Designing a minibinder against desulfoferrodoxin

How does a small protein grip a surface where oily and charged groups lie side by side? This site on bacterial desulfoferrodoxin is made largely of strands, with aromatic rings, ionic side chains and exposed backbone close together. A binder has to displace water from the nonpolar parts while leaving the polar ones with suitable partners.

The target sequence is: MTCCGQHMTELVPGSVDASHEKHVPVIKVEGDKAIVHIGSVDHPMLAEHYIEWVYLQSEDGGQRKCLQPGGAPEAVFALGGAKVVAAYAYCNLHGLWKANA

The starting minibinder, 93 residues long, is: MEKIEKVALELVEKLKEKFGDVSYSVKRDNPNIINISIKVKDYTITISEMKPDGNVDYKYKNKYKIFIDHDGRIFQMDKDGVYEYEDIFEFIK

Folding the sequences together gives this model.
């Protein structure tokens, strides 16, 4: 019996029908930072509807940052000299979304 | 060394025994957020500790999120504690 166990769940980008311009991440690289904003039109950041986290895929690995309601729909990542490959955003209502660098 | 980093190193050693070359990196970008990436074969495993960010809710205390990228396919799970990584070993082929 395990009350806390959890299996891997596959997340498929763009599988939920919703606004592309509010969900597809926008990636900007400025010096040694990647700025990922969700999306080209700001996504809501309300308790019932917000971007839960952003994941940056770089050539040396991944970084994930959780976002909170009330904050900006944006995450900033230190690259440490690595090249950005893609960014993902997860909406609590509309699932996973992806942009390639 | 933080607890999540010790767990990740143990995972790296077990992965090396089974699969060979494994790379590992740690990025800390907020005192409350640690990301550890492990690359093995065509998998990238990211382990994140989500500590409260001043939020009184504390709902993320001591939780780890495991995020696996396999050839562009994305999988995730939450783990309480560090000894529950057996599912990761079974997932990697």
């Amino acid at each position: 019996m395990t009350c806390c166990g959890q299996h891997m769940t596959e997340l498929v980008p763009g599988s939920v029908d919703a606004s592309h311009e509010k969900h597809v991440p926008v990636i900007k690289v400025e010096g040694d930072k990647a700025i990922v904003h969700i999306g080209s039109v700001d996504h809501p950041m309300l308790a019932e509807h917000y971007i839960e986290w952003v994941y940056l895929q770089s050539e040396d690995g991944g970084q994930r940052k959780c976002l909170q309601p009330g904050g900006a729909p944006e995450a900033v990542f230190a690259l440490g000299g690595a090249k950005v490959v893609a960014a993902y955003a997860y909406c609590n209502l509309h699932g996973l979304w992806k942009a390639n660098a | 060394m933080e607890k999540i980093e010790k767990v990740a190193l143990e995972l790296v050693e077990k992965l090396k025994e089974k699969f060979g070359d494994v790379s590992y990196s740690v990025k800390r970008d907020n005192p409350n957020i640690i990301n550890i990436s492990i690359k093995v074969k065509d998998y990238t495993i990211t382990i994140s500790e989500m500590k409260p960010d001043g939020n009184v809710d504390y709902k993320y205390k001591n939780k780890y999120k495991i995020f696996i990228d396999h050839d562009g396919r994305i999988f995730q799970m939450d783990k309480d504690g560090v000894y529950e990584y057996e599912d990761i070993f079974e997932f990697i082929k």

Every structure and binding effect here is computed rather than measured. Each step makes one substitution in the best design so far and is compared with that design. Only improvements are carried forward.

Does N35Y, in the binder's second strand, weaken binding? No, predicted binding looks unaffected. Like the asparagine, the tyrosine rests against the target's Gln63 and Arg64 and hydrogen bonds to the Arg64 backbone, so the ring finds no new partner.

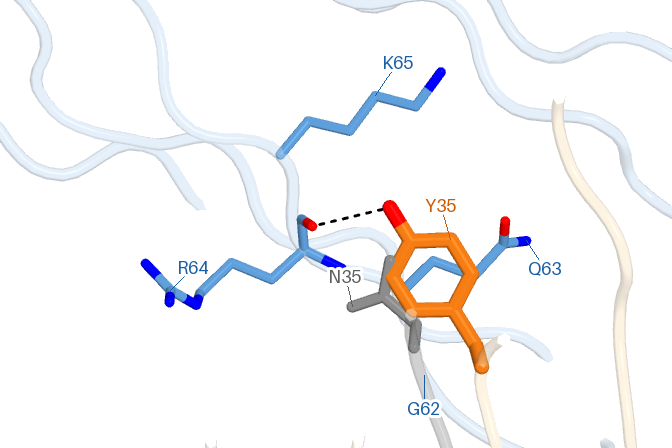
N35Y beside target Gln63 and Arg64, with the old side chain gray, the new one orange and target residues blue. In every panel, a dashed line is a polar contact in that particular model; some don't hold up in repeat predictions, and the text doesn't count them.

Does Q76M, in the fifth strand, weaken or strengthen binding? Neither; the prediction is steady. Methionine adds contact with target Trp53 while still touching Leu11. The backbone pairing with target Thr9 persists, and may matter more here than the side chain.

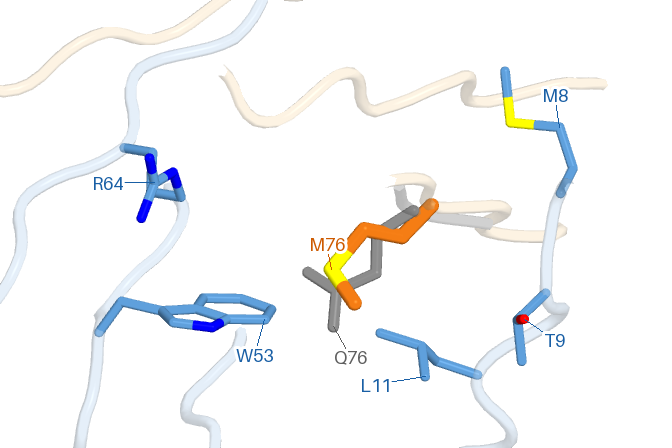
Q76M with target Thr9, Leu11 and Trp53.

Does K39R, in the second strand, favour binding or disfavour it? Neither, the prediction suggests. Arginine preserves the positive charge and the hydrogen bond to the backbone of target Glu59, and gives up contact with neighbouring Asp60 at no evident cost.

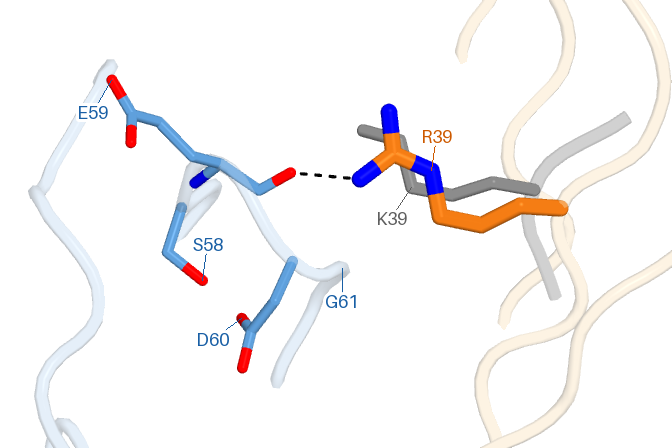
K39R near target Glu59 and Asp60.

What happens to binding with D69L, in the fourth strand? Predicted binding goes up sharply, and this becomes the best design so far. Aspartate hydrogen bonds to target Gln57, whereas leucine lies against both Gln57 and Tyr88. Elsewhere, binder Ile74 gains contact with target Trp53. A charged group is costly to strip of water, so a nonpolar one probably suits this partly aromatic patch better.

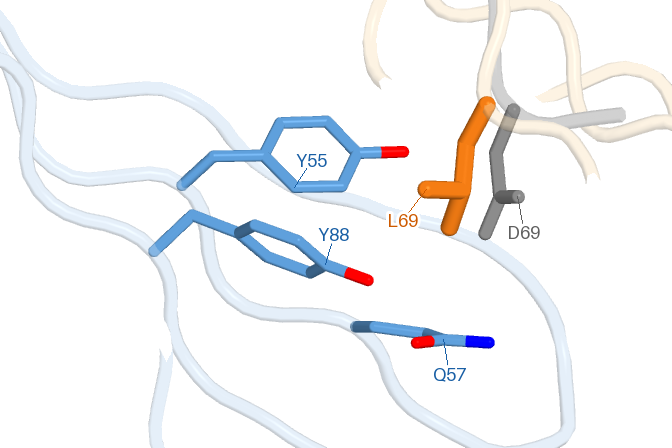
D69L among target Tyr55, Gln57 and Tyr88.

Is the effect of M50E, in the third strand, on affinity positive, negative, or null? Positive in the prediction, so Glu50 joins Leu69 in the binder. Methionine simply touches target Lys65 and Cys66. Glutamate stays against Cys66, hydrogen bonds to its backbone and forms a salt bridge with target Arg64, which suggests that this spot rewards a polar partner.

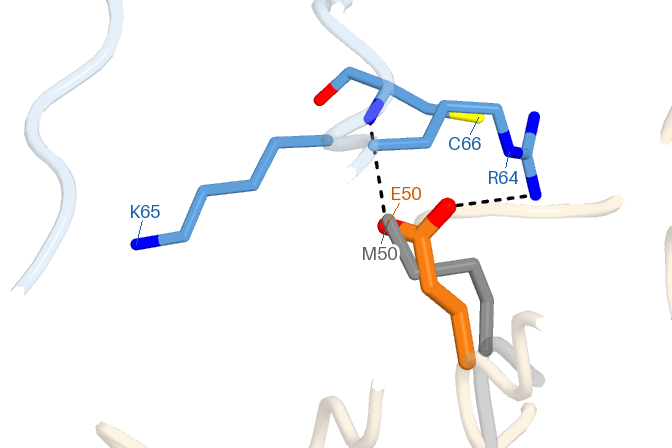
M50E with target Arg64, Lys65 and Cys66.

Does L69F weaken binding? Yes, predicted binding falls a long way, and leucine stays. Phenylalanine still meets target Tyr88 but trades Gln57 for Tyr55, and binder Thr44 loses touch with target Gly61. Being nonpolar is apparently not enough, as the rigid ring may be too bulky for the space.

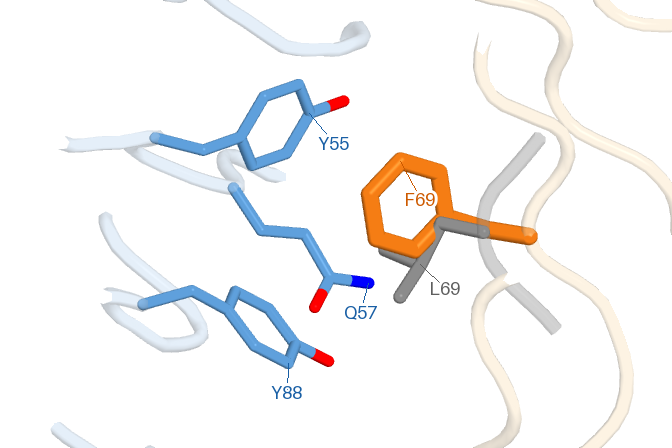
L69F among target Tyr55, Gln57 and Tyr88.

Does F75N, in the fifth strand, weaken or strengthen binding? Neither; modelled binding holds level. Asparagine lies against target Met8 and Glu10 just as phenylalanine does, so an aromatic ring seems unnecessary here.

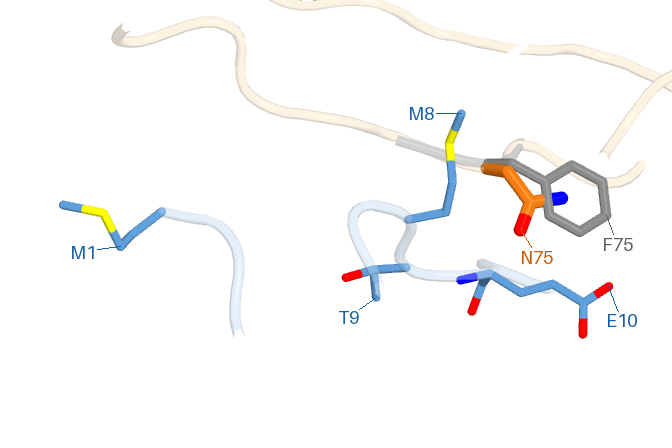
F75N beside target Met8, Thr9 and Glu10.

Does K59G, in the second helix, favour binding or disfavour it? Neither, by the computed result. Lysine only grazes target Tyr50 and glycine makes no lasting contact, so there appears to be little to lose.

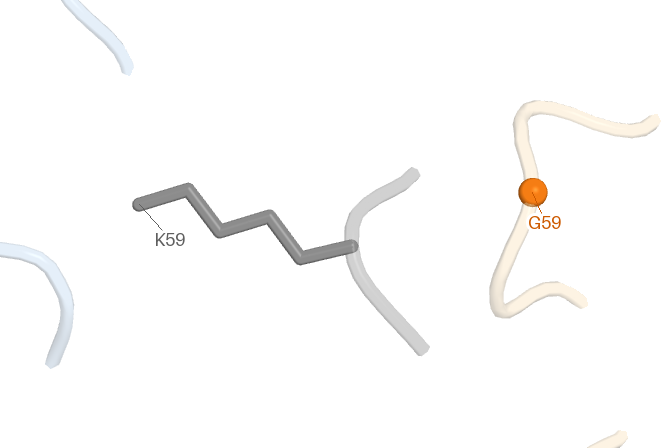
K59G, with the old binder laid onto the new pose and no target residue close enough to draw.

What happens to binding with the loop substitution D78R? It is predicted to go down, so aspartate stays. Aspartate touches target His7, Met8 and Thr9, hydrogen bonding to both the side chain and backbone of Thr9. Arginine retains only the contact and backbone pairing with His7. Its long side chain donates hydrogen bonds, and probably cannot stand in for a short acceptor.

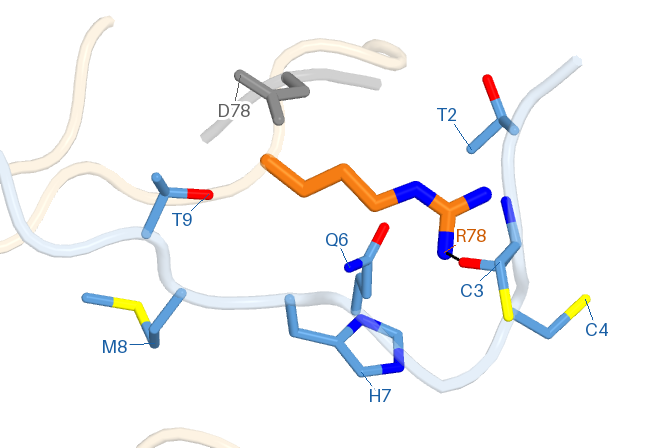
D78R with target His7, Met8 and Thr9.

Is the effect of T44I, in the third strand, on affinity positive, negative, or null? Null, as modelled. Isoleucine keeps the contact with target Gly61 and also reaches Gln57, a reminder that an extra contact need not bring a gain.

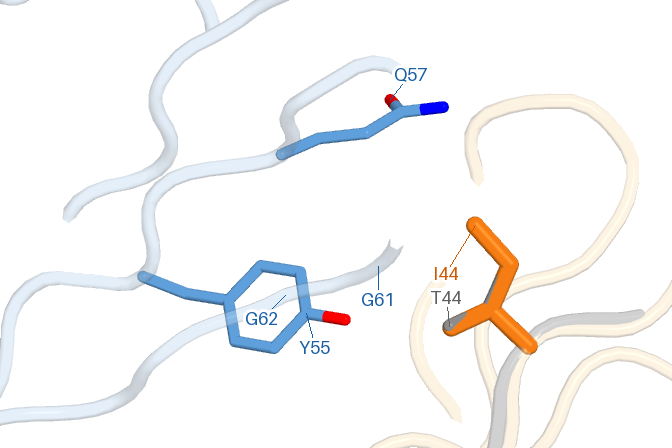
T44I near target Gln57 and Gly61.

Does E84S, in a binder loop, weaken binding? No, it strengthens predicted binding and is carried forward. Neither residue touches the target consistently, so local contacts do not explain the gain. Elsewhere, binder Thr46 meets target Gly62, and binder Ser48 settles against target Arg64 with a hydrogen bond. Binder Glu50 loses its salt bridge to that arginine, so the bridge looks dispensable.

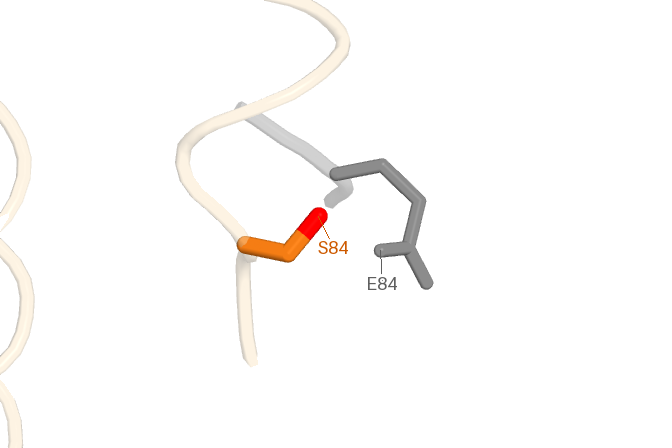
E84S, with no target residue near enough to draw.

Does I66F, in the fourth strand, weaken or strengthen binding? It weakens it in the prediction and is dropped. Isoleucine just brushes target Met8, and phenylalanine has no stable contact. The harm may be indirect, since binder Thr46 and Ser48 lose their snug fit against target Gly62 and Arg64.

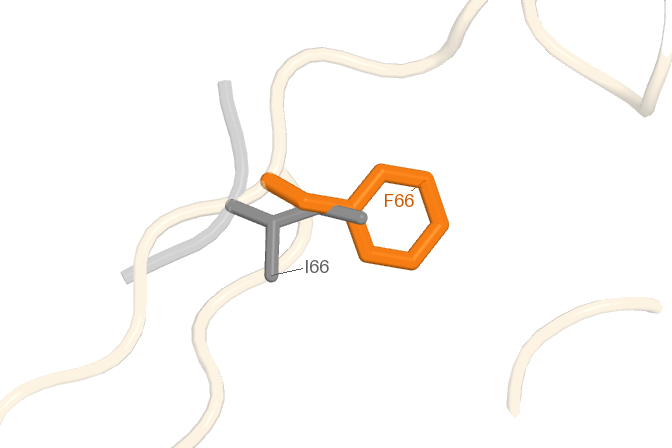
I66F, with no target residue within drawing distance.

Does K59R favour binding or disfavour it? Neither, it seems from the prediction. Lysine now skims target Gln68, while arginine rests against both Cys66 and Gln68. With glycine also tolerated, this helix position appears to contribute little.

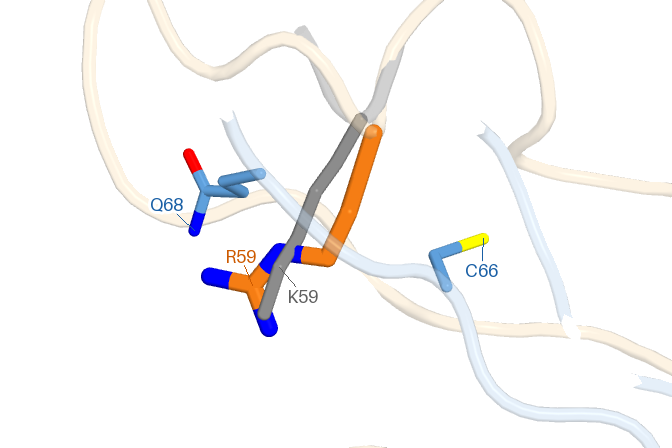
K59R beside target Cys66 and Gln68.

What happens to binding with I33F, in the second strand? It is expected to fall, and isoleucine stays. Both residues touch target Lys65, but binder Glu50 loses its hydrogen bond to the target's Cys66 backbone, and the backbone of binder Lys63 loses its bond to target Arg64. The larger ring may nudge these partners out of line.

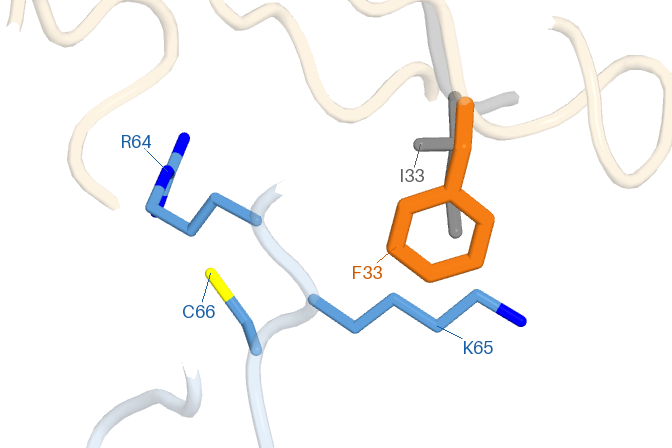
I33F with target Arg64, Lys65 and Cys66.

Is the effect of the loop substitution D29E on affinity positive, negative, or null? The computed effect is null. Either acid forms a salt bridge with target Lys65, and the longer glutamate also leans against it. The lysine is presumably flexible enough to accommodate both lengths.

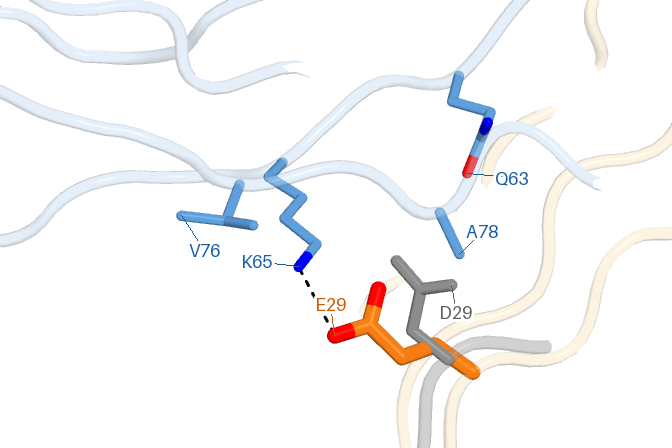
D29E near target Lys65 and Ala78.

Does F67W, in the fourth strand, weaken binding? Yes, the predicted loss is large, and phenylalanine stays. Phenylalanine nestles against target Trp53, Tyr55 and Arg64. Tryptophan loses Tyr55, and the contacts that binder Ser48 and Lys63 make with target Arg64 also suffer. Its double ring probably fits this space poorly.

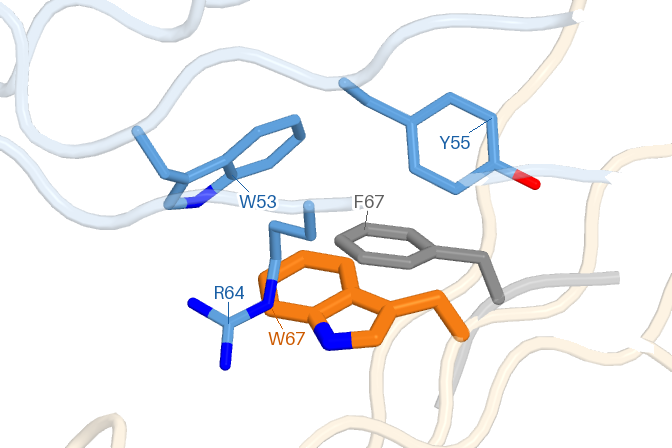
F67W among target Trp53, Tyr55 and Arg64.

Does F67M weaken or strengthen binding? Neither; predicted binding is steady. Methionine reaches target Trp53, Tyr55 and Arg64 as phenylalanine does, although hydrogen bonds to Arg64 from elsewhere in the binder disappear. A flexible nonpolar chain can apparently do the ring's job.

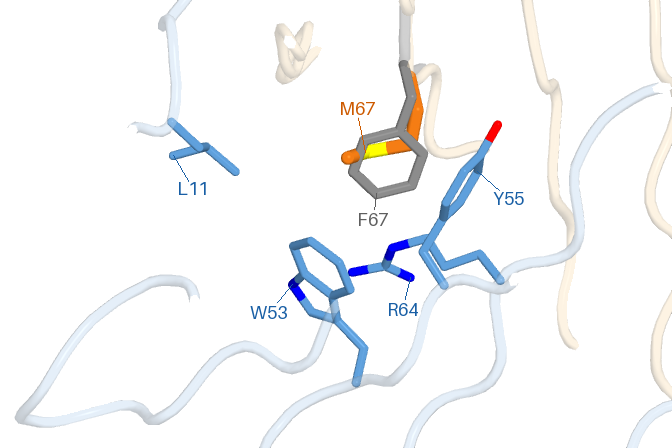
F67M with target Leu11, Trp53, Tyr55 and Arg64.

Does F67L favour binding or disfavour it? Neither, as computed, so phenylalanine remains. Leucine lets go of target Arg64 but holds Trp53 and Tyr55. Every tolerated residue at this position touches both rings, which suggests that they are the important partners.

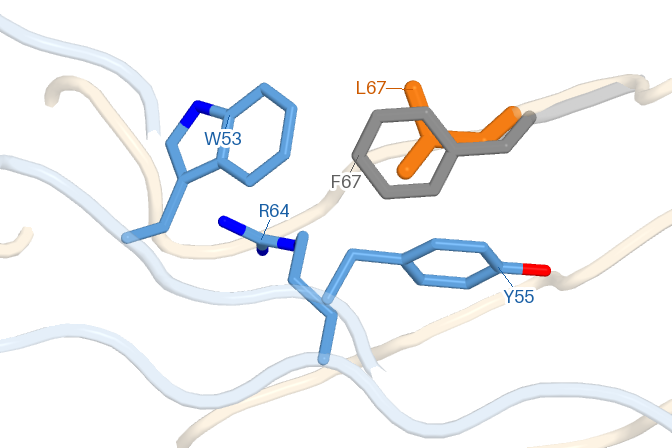
F67L beside target Trp53, Tyr55 and Arg64.

The best design overall combines D69L, M50E and E84S. It is predicted to bind far better than the starting design, and its interface is modelled with confidence.

Its sequence is: MEKIEKVALELVEKLKEKFGDVSYSVKRDNPNIINISIKVKDYTITISEEKPDGNVDYKYKNKYKIFILHDGRIFQMDKDGVYSYEDIFEFIK

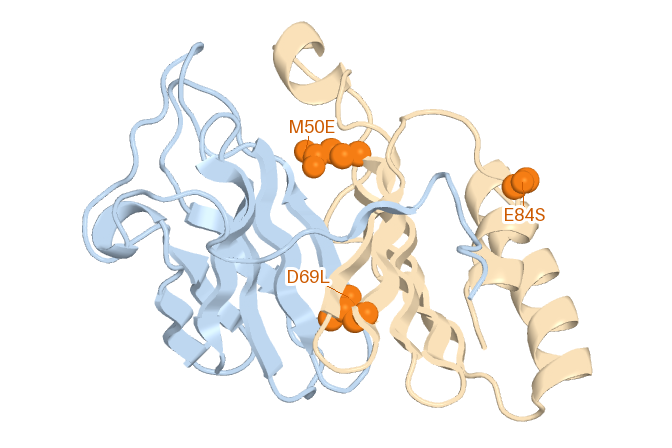
The whole final complex, with the target pale blue, the binder pale orange and the side chains changed by M50E, D69L and E84S as orange spheres.

What, then, does this target want from a binder? The predictions favour moderately sized nonpolar side chains against the target's Trp53, Tyr55 and Tyr88. That means leucine at binder position 69, and phenylalanine, methionine or leucine at 67. Alongside them, binder Ile74, Gln76 and Asp78 pair backbone to backbone with target Leu11, Thr9 and His7.

Around that core, the predictions favour polar partners: glutamate at binder position 50 by the target's Cys66 backbone, aspartate at 78, and either acid at 29 facing target Lys65. In the final model, binder Thr46 and Ser48 also hydrogen bond to target Tyr55 and Arg64, while binder Lys27 and Lys61 form salt bridges with target Asp60 and Glu52, though none of these is tested by substitution. Serine is preferred to glutamate at binder position 84, for no clear reason.

In the binder, the predictions argue against aspartate at 69, arginine at 78, phenylalanine at 33, 66 or 69, and tryptophan at 67. Even on a surface this aromatic, they favour a side chain that fits over a bigger ring.